# Mutating a nanobody against a cupin domain protein

The target was an (S)-ureidoglycine aminohydrolase cupin domain-containing protein from Actinomycetota.

Target sequence: MQTSGYTMWSGENSSEAGIWECTAGPSYWSLEQNEFVHILSGSMTVTPDDGDSFFAGPGVTFLVPVGWKGTWDIHETLRKLYVLF

Starting nanobody, numbered sequentially rather than by an antibody scheme: QVQLQESGGGLVQAGGSLRLSCAASGNTSDIVLMGWYRQAPGKERELVASISVGGKTTYADSVKGRFTISRDNAKNTVYLQMNSLKPEDTAVYYCAAVLKLKYQPYGKQRFEFGYWGQGTQVTVSS

All structures and outcomes were computed, and none was confirmed by experiment.

## Candidate 1

With Phe111 to Ile in the binder's CDR3, predicted association deteriorated sharply against the starting design, which remained the reference. Isoleucine still packed against target Trp29, but binder Phe113 lost contact with target Cys22. A branched aliphatic group was probably a poor substitute for a flat aromatic ring beside tryptophan.

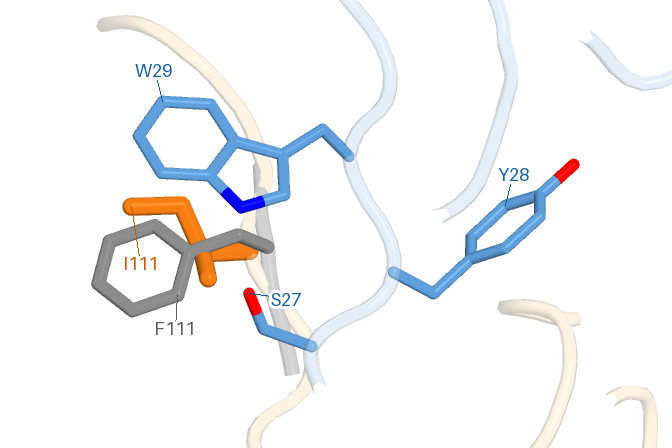
Phe111 to Ile, with the old side chain in gray, the new one in orange, and target Ser27, Tyr28 and Trp29 in blue. Here and below, any dashes link polar atoms that lie close in one sampled model; only those that persist from model to model count as bonds in the text.

## Candidate 2

Glu112 to Val, in CDR3, was favorable for predicted binding, and this candidate became the reference. Both residues made the same backbone-to-backbone hydrogen bond with target Tyr28, so the contacts did not explain the gain. Valine favors an extended backbone and may have steadied the pairing with this target strand.

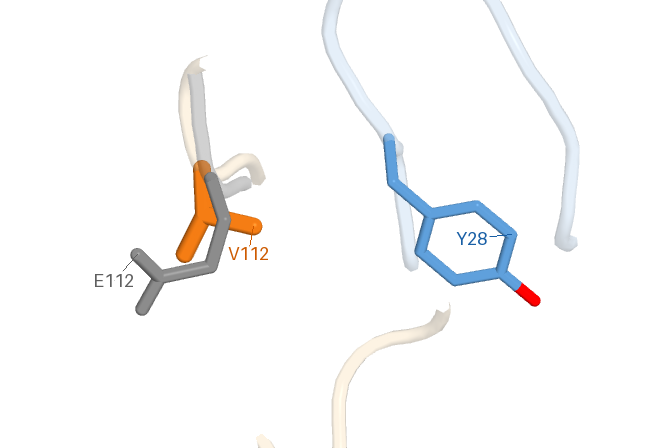
Glu112 to Val, beside target Tyr28.

## Candidate 3

Phe113 to Glu, in CDR3, left the modelled binder about as sticky as the reference and was not retained. Phenylalanine had packed against target Met1, Thr3 and Cys22. Glutamate touched only Met1 but hydrogen-bonded to its backbone, while binder Gln104 gained a bond to the backbone of target Ser30. These polar contacts may have offset the lost packing.

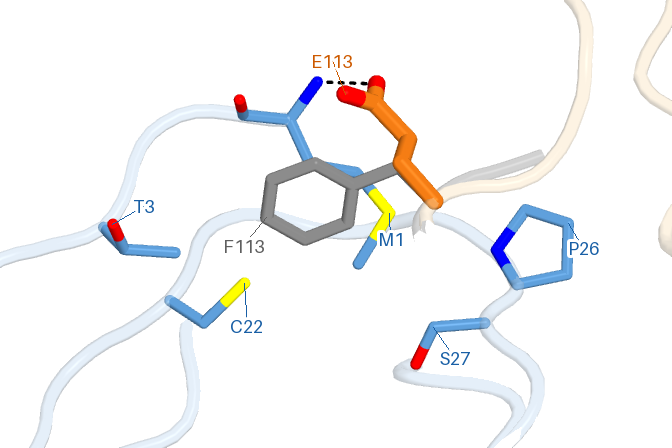
Phe113 to Glu, near target Met1, Thr3 and Cys22.

## Candidate 4

Swapping Ser52 to Leu in CDR2 gave a stronger predicted binder, which became the reference and also carried Val112. Serine had made no stable contact with the target, whereas leucine packed against target Thr47. The longer, nonpolar side chain probably helped by covering threonine surface that serine could not reach.

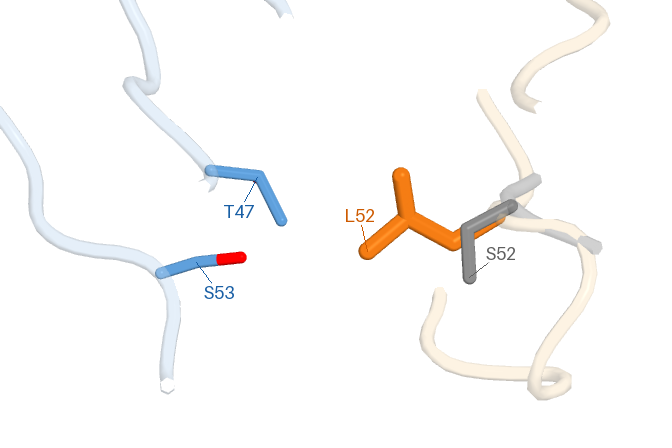
Ser52 to Leu, near target Thr47 and Ser53.

## Candidate 5

For the Lys100 to Tyr mutation in CDR3, computed affinity declined steeply, and the reference stood. Tyrosine lay against target Tyr28 as lysine had, and binder Val32 gained contact there too. However, binder Arg110 lost its packing on target Trp29 and its salt bridge to target Glu35, and binder Lys56 left target Ser53. A rigid, neutral ring may have suited this site, near the acidic target Asp49, less well than a flexible cation.

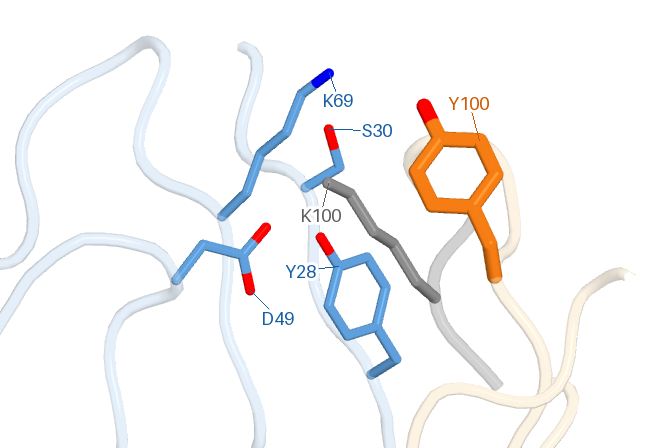
Lys100 to Tyr, with target Tyr28, Ser30, Asp49 and Lys69.

## Candidate 6

Compared with the reference, Gln104 to Ser in CDR3 ranked about equally for predicted binding and was not kept. Glutamine had hydrogen-bonded to target Ser30 and rested against target Glu32. Serine formed a hydrogen bond to Glu32 instead, apparently with little net effect.

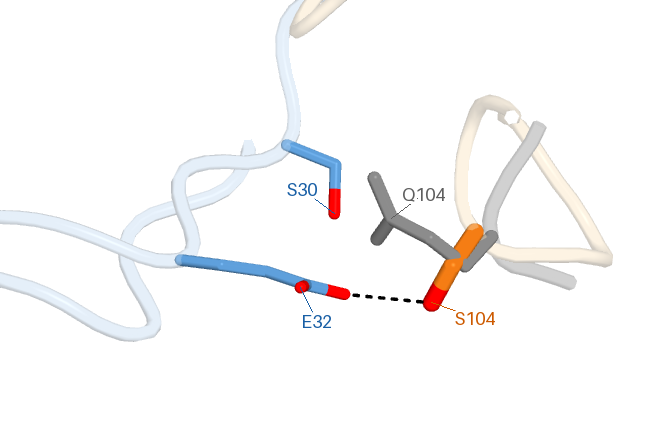
Gln104 to Ser, beside target Ser30 and Glu32.

## Candidate 7

With Lys108 to Arg in CDR3, modelled association seemed to hold, and the reference was unchanged. Neither side chain engaged the target consistently, and the positive charge was conserved, so the interface probably had little to gain or lose.

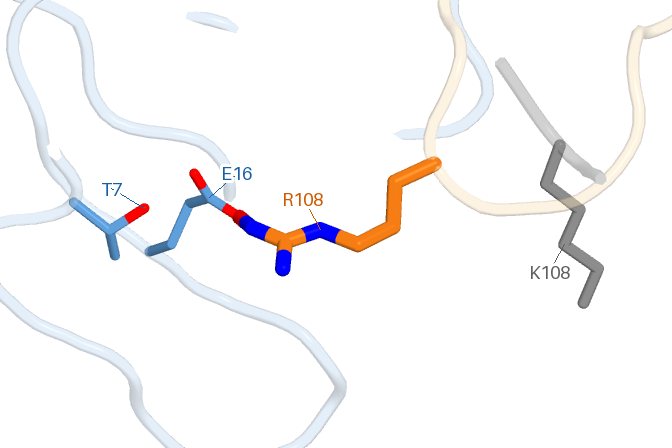
Lys108 to Arg, with target Thr7 and Glu16 and the old binder superimposed on the new pose.

## Candidate 8

Ala96 to Trp, in CDR3, was strongly unfavorable for predicted binding and was discarded. Alanine had sat against target Pro26. Tryptophan also reached target Ser27 and Thr71, but the binder shifted position. Binder Leu33 lost target Pro26, Thr71 and Asp73 and met Tyr28 instead, while binder Glu44 and Tyr106 picked up target His75 and Trp20, respectively. The bulky indole probably disrupted a close fit that these new contacts could not replace.

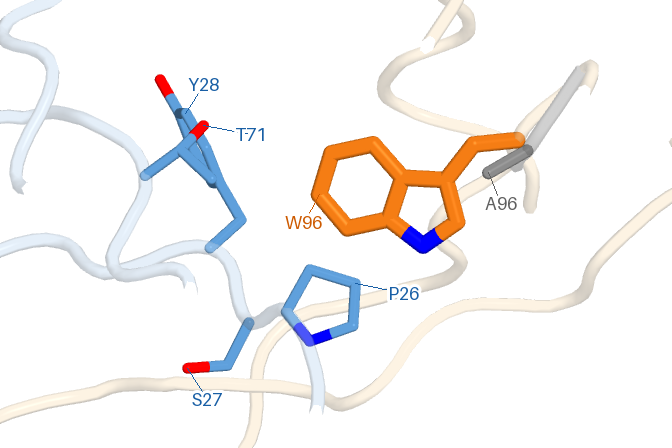
Ala96 to Trp, with target Pro26, Ser27, Tyr28 and Thr71 and the old binder superimposed on the new pose.

## Candidate 9

Leu99 to Met, in CDR3, made the binder no more or less sticky in the prediction, so leucine stayed. Both residues only grazed target Tyr28. Exchanging similarly sized nonpolar groups at the margin of the interface evidently mattered little.

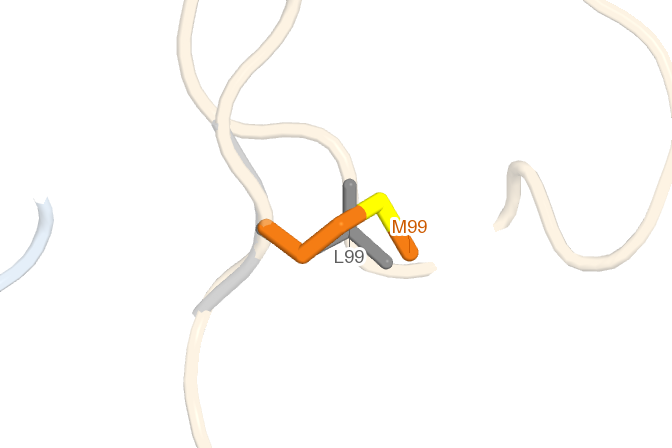
Leu99 to Met, with no target residue near enough to be shown.

## Candidate 10

After the swap of Phe113 to His, the candidate was expected to bind much like the reference and was set aside. Histidine kept the contact with target Met1 but gave up Thr3 and Cys22, while binder Phe111 gained contact with target Thr3. Together with the glutamate result, this suggested that the full packing of Phe113 was dispensable.

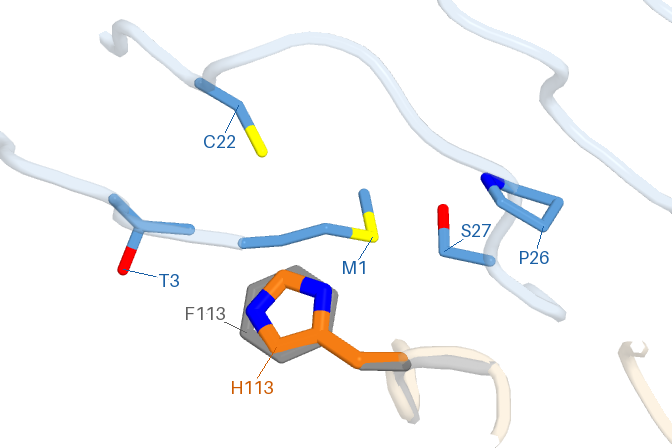
Phe113 to His, near target Met1, Thr3 and Cys22.

## Candidate 11

For Gln104 to Asn, computed affinity held steady, and glutamine was retained. The shorter amide lost the hydrogen bond to target Ser30 and the packing on target Glu32, with no stable replacement. Those contacts therefore appeared to contribute little.

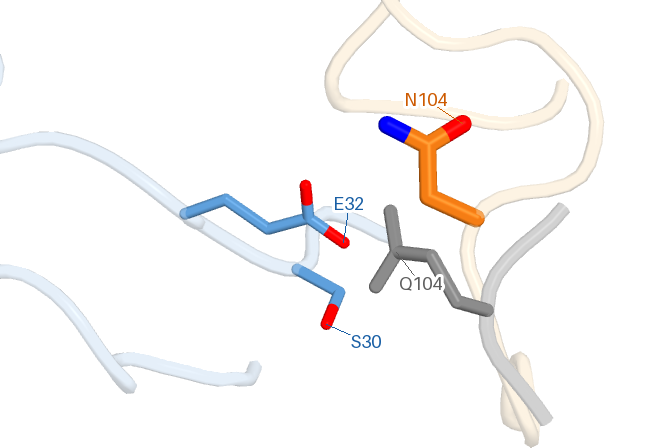
Gln104 to Asn, with target Ser30 and Glu32.

## Candidate 12

The Lys56 to Asp candidate, mutated in CDR2, ranked below the reference for predicted binding and was dropped. Lysine had packed against target Ser53, whereas aspartate made no lasting contact. Shortening the side chain may have been responsible, as may placing a negative charge near an acidic target; this mutation did not separate the two effects.

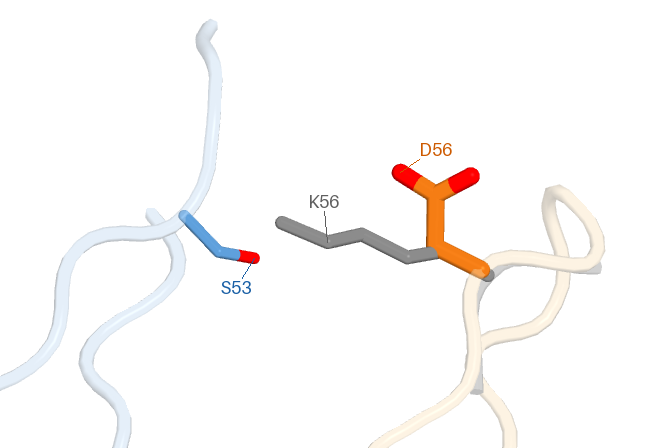
Lys56 to Asp, near target Ser53.

## Candidate 13

With Phe111 to Tyr, predicted association was essentially maintained, and the reference stood. In the reference, Phe111 packed against both target Trp20 and Trp29. Tyrosine preserved these contacts and added a hydrogen bond to Trp20. Elsewhere, binder Phe113 gained target Ser27 and binder Lys56 lost target Ser53. Keeping the aromatic ring seemed to be enough, with no net benefit from the hydroxyl.

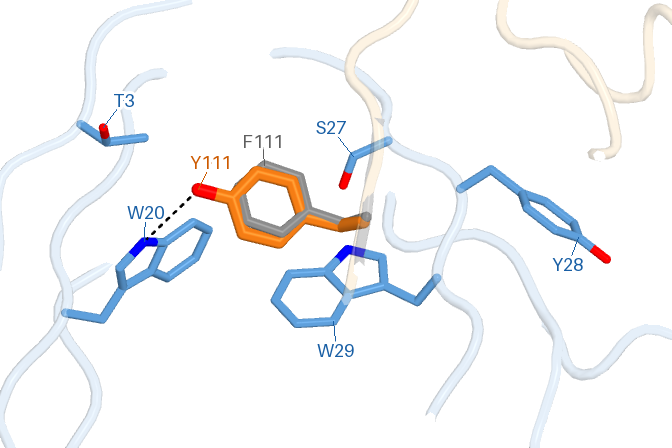
Phe111 to Tyr, with target Trp20, Tyr28 and Trp29.

## Candidate 14

Val32 to Asn, in CDR1, was neutral for modelled binding and was not carried forward. Valine had only brushed target Tyr28 and Thr71, while asparagine hydrogen-bonded to Thr71. Such a bond replaces bonds to water, which may explain why it brought no clear advantage.

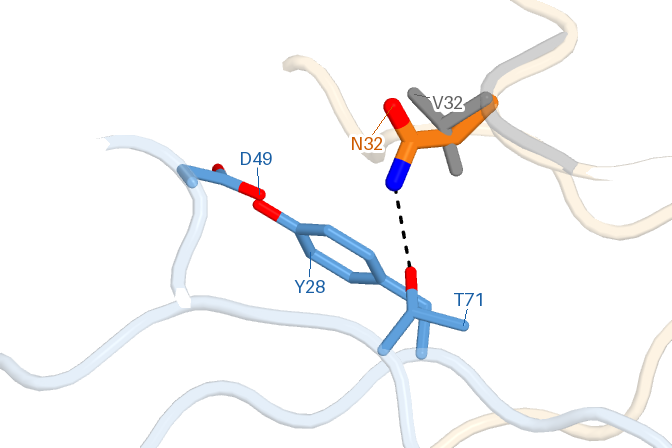
Val32 to Asn, near target Tyr28, Asp49 and Thr71.

## Candidate 15

Lys100 to Arg left predicted stickiness about the same, so lysine stayed. Arginine kept the packing on target Tyr28 and formed a salt bridge with target Asp49, a pairing that lysine had shown in the starting design but not in the reference. Unlike tyrosine, both residues offered a long, flexible, positive side chain, which appeared to matter more than the bridge itself.

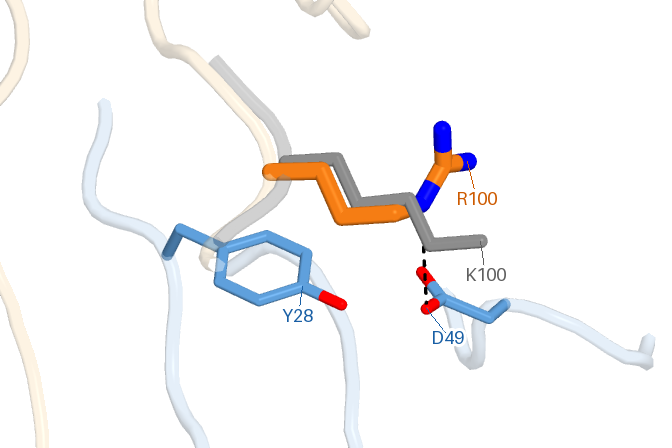
Lys100 to Arg, beside target Tyr28 and Asp49.

## Candidate 16

Swapping Phe111 to Lys produced a far weaker predicted binder, which was discarded. Phenylalanine had packed against target Trp20 and Trp29, but the lysine candidate could not be placed reliably on the target, so its contacts were unknown. Considered alongside isoleucine and tyrosine, the result pointed to a need for an aromatic ring here.

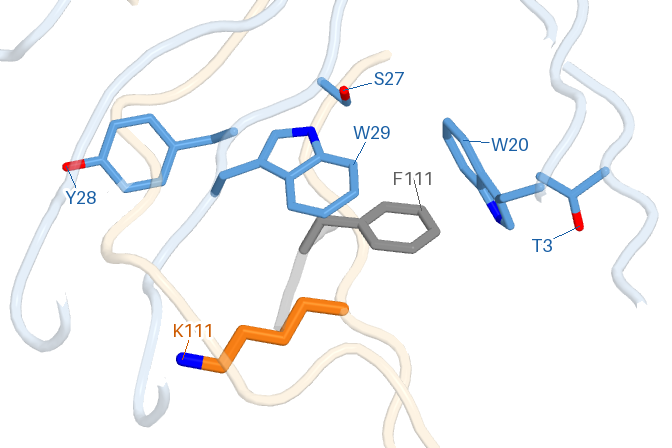
Phe111 to Lys, with target Trp20, Tyr28 and Trp29 and the variant superimposed on the earlier design's pose.

## The final design

The best design overall was candidate 4, which combined Glu112 to Val with Ser52 to Leu. It was predicted to bind better than the starting nanobody, and its interface was modelled with confidence.

Final sequence: QVQLQESGGGLVQAGGSLRLSCAASGNTSDIVLMGWYRQAPGKERELVASILVGGKTTYADSVKGRFTISRDNAKNTVYLQMNSLKPEDTAVYYCAAVLKLKYQPYGKQRFVFGYWGQGTQVTVSS

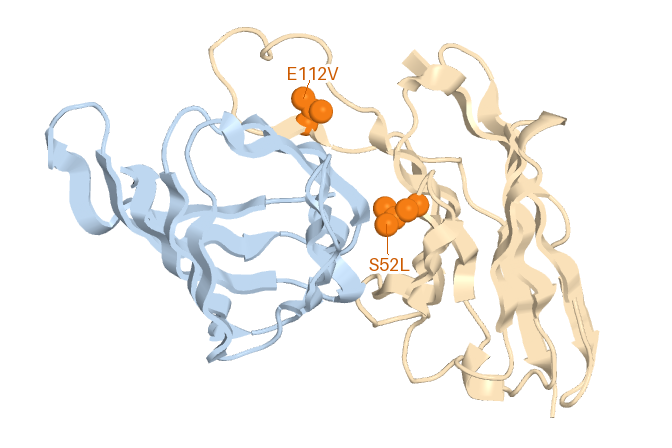
The final complex, with the target in pale blue, the binder in pale orange, and the Leu52 and Val112 side chains as orange spheres.

## What the predictions favored

The modelled interface centered on the target strand from Gly25 to Ser30. Binder Arg110, Val112 and Gly114 paired with it through backbone hydrogen bonds, while binder Leu33, Tyr37, Ala96, Val98, Lys100, Leu101 and Trp116 packed along it. Nearby, binder Tyr37 and Ser50 hydrogen-bonded to target Asp73, and binder Leu47 paired with the backbone of target His75. Most of these binder residues were never mutated, so their preferences remained untested.

Among the binder positions tested, the predictions favored an aromatic ring, Phe or Tyr, at 111 against target Trp20 and Trp29. They favored Lys or Arg at 100 against target Tyr28, and the small Ala at 96 against target Pro26. The two gains came from Val at 112, in the backbone pairing, and Leu at 52, against target Thr47.

The mutations to avoid were Ile or Lys at 111, Tyr at 100, Trp at 96 and, less severely, Asp in place of Lys at 56. Binder positions 32, 99, 104, 108 and 113 tolerated the substitutions tried, and no new side-chain hydrogen bond or salt bridge clearly improved predicted binding.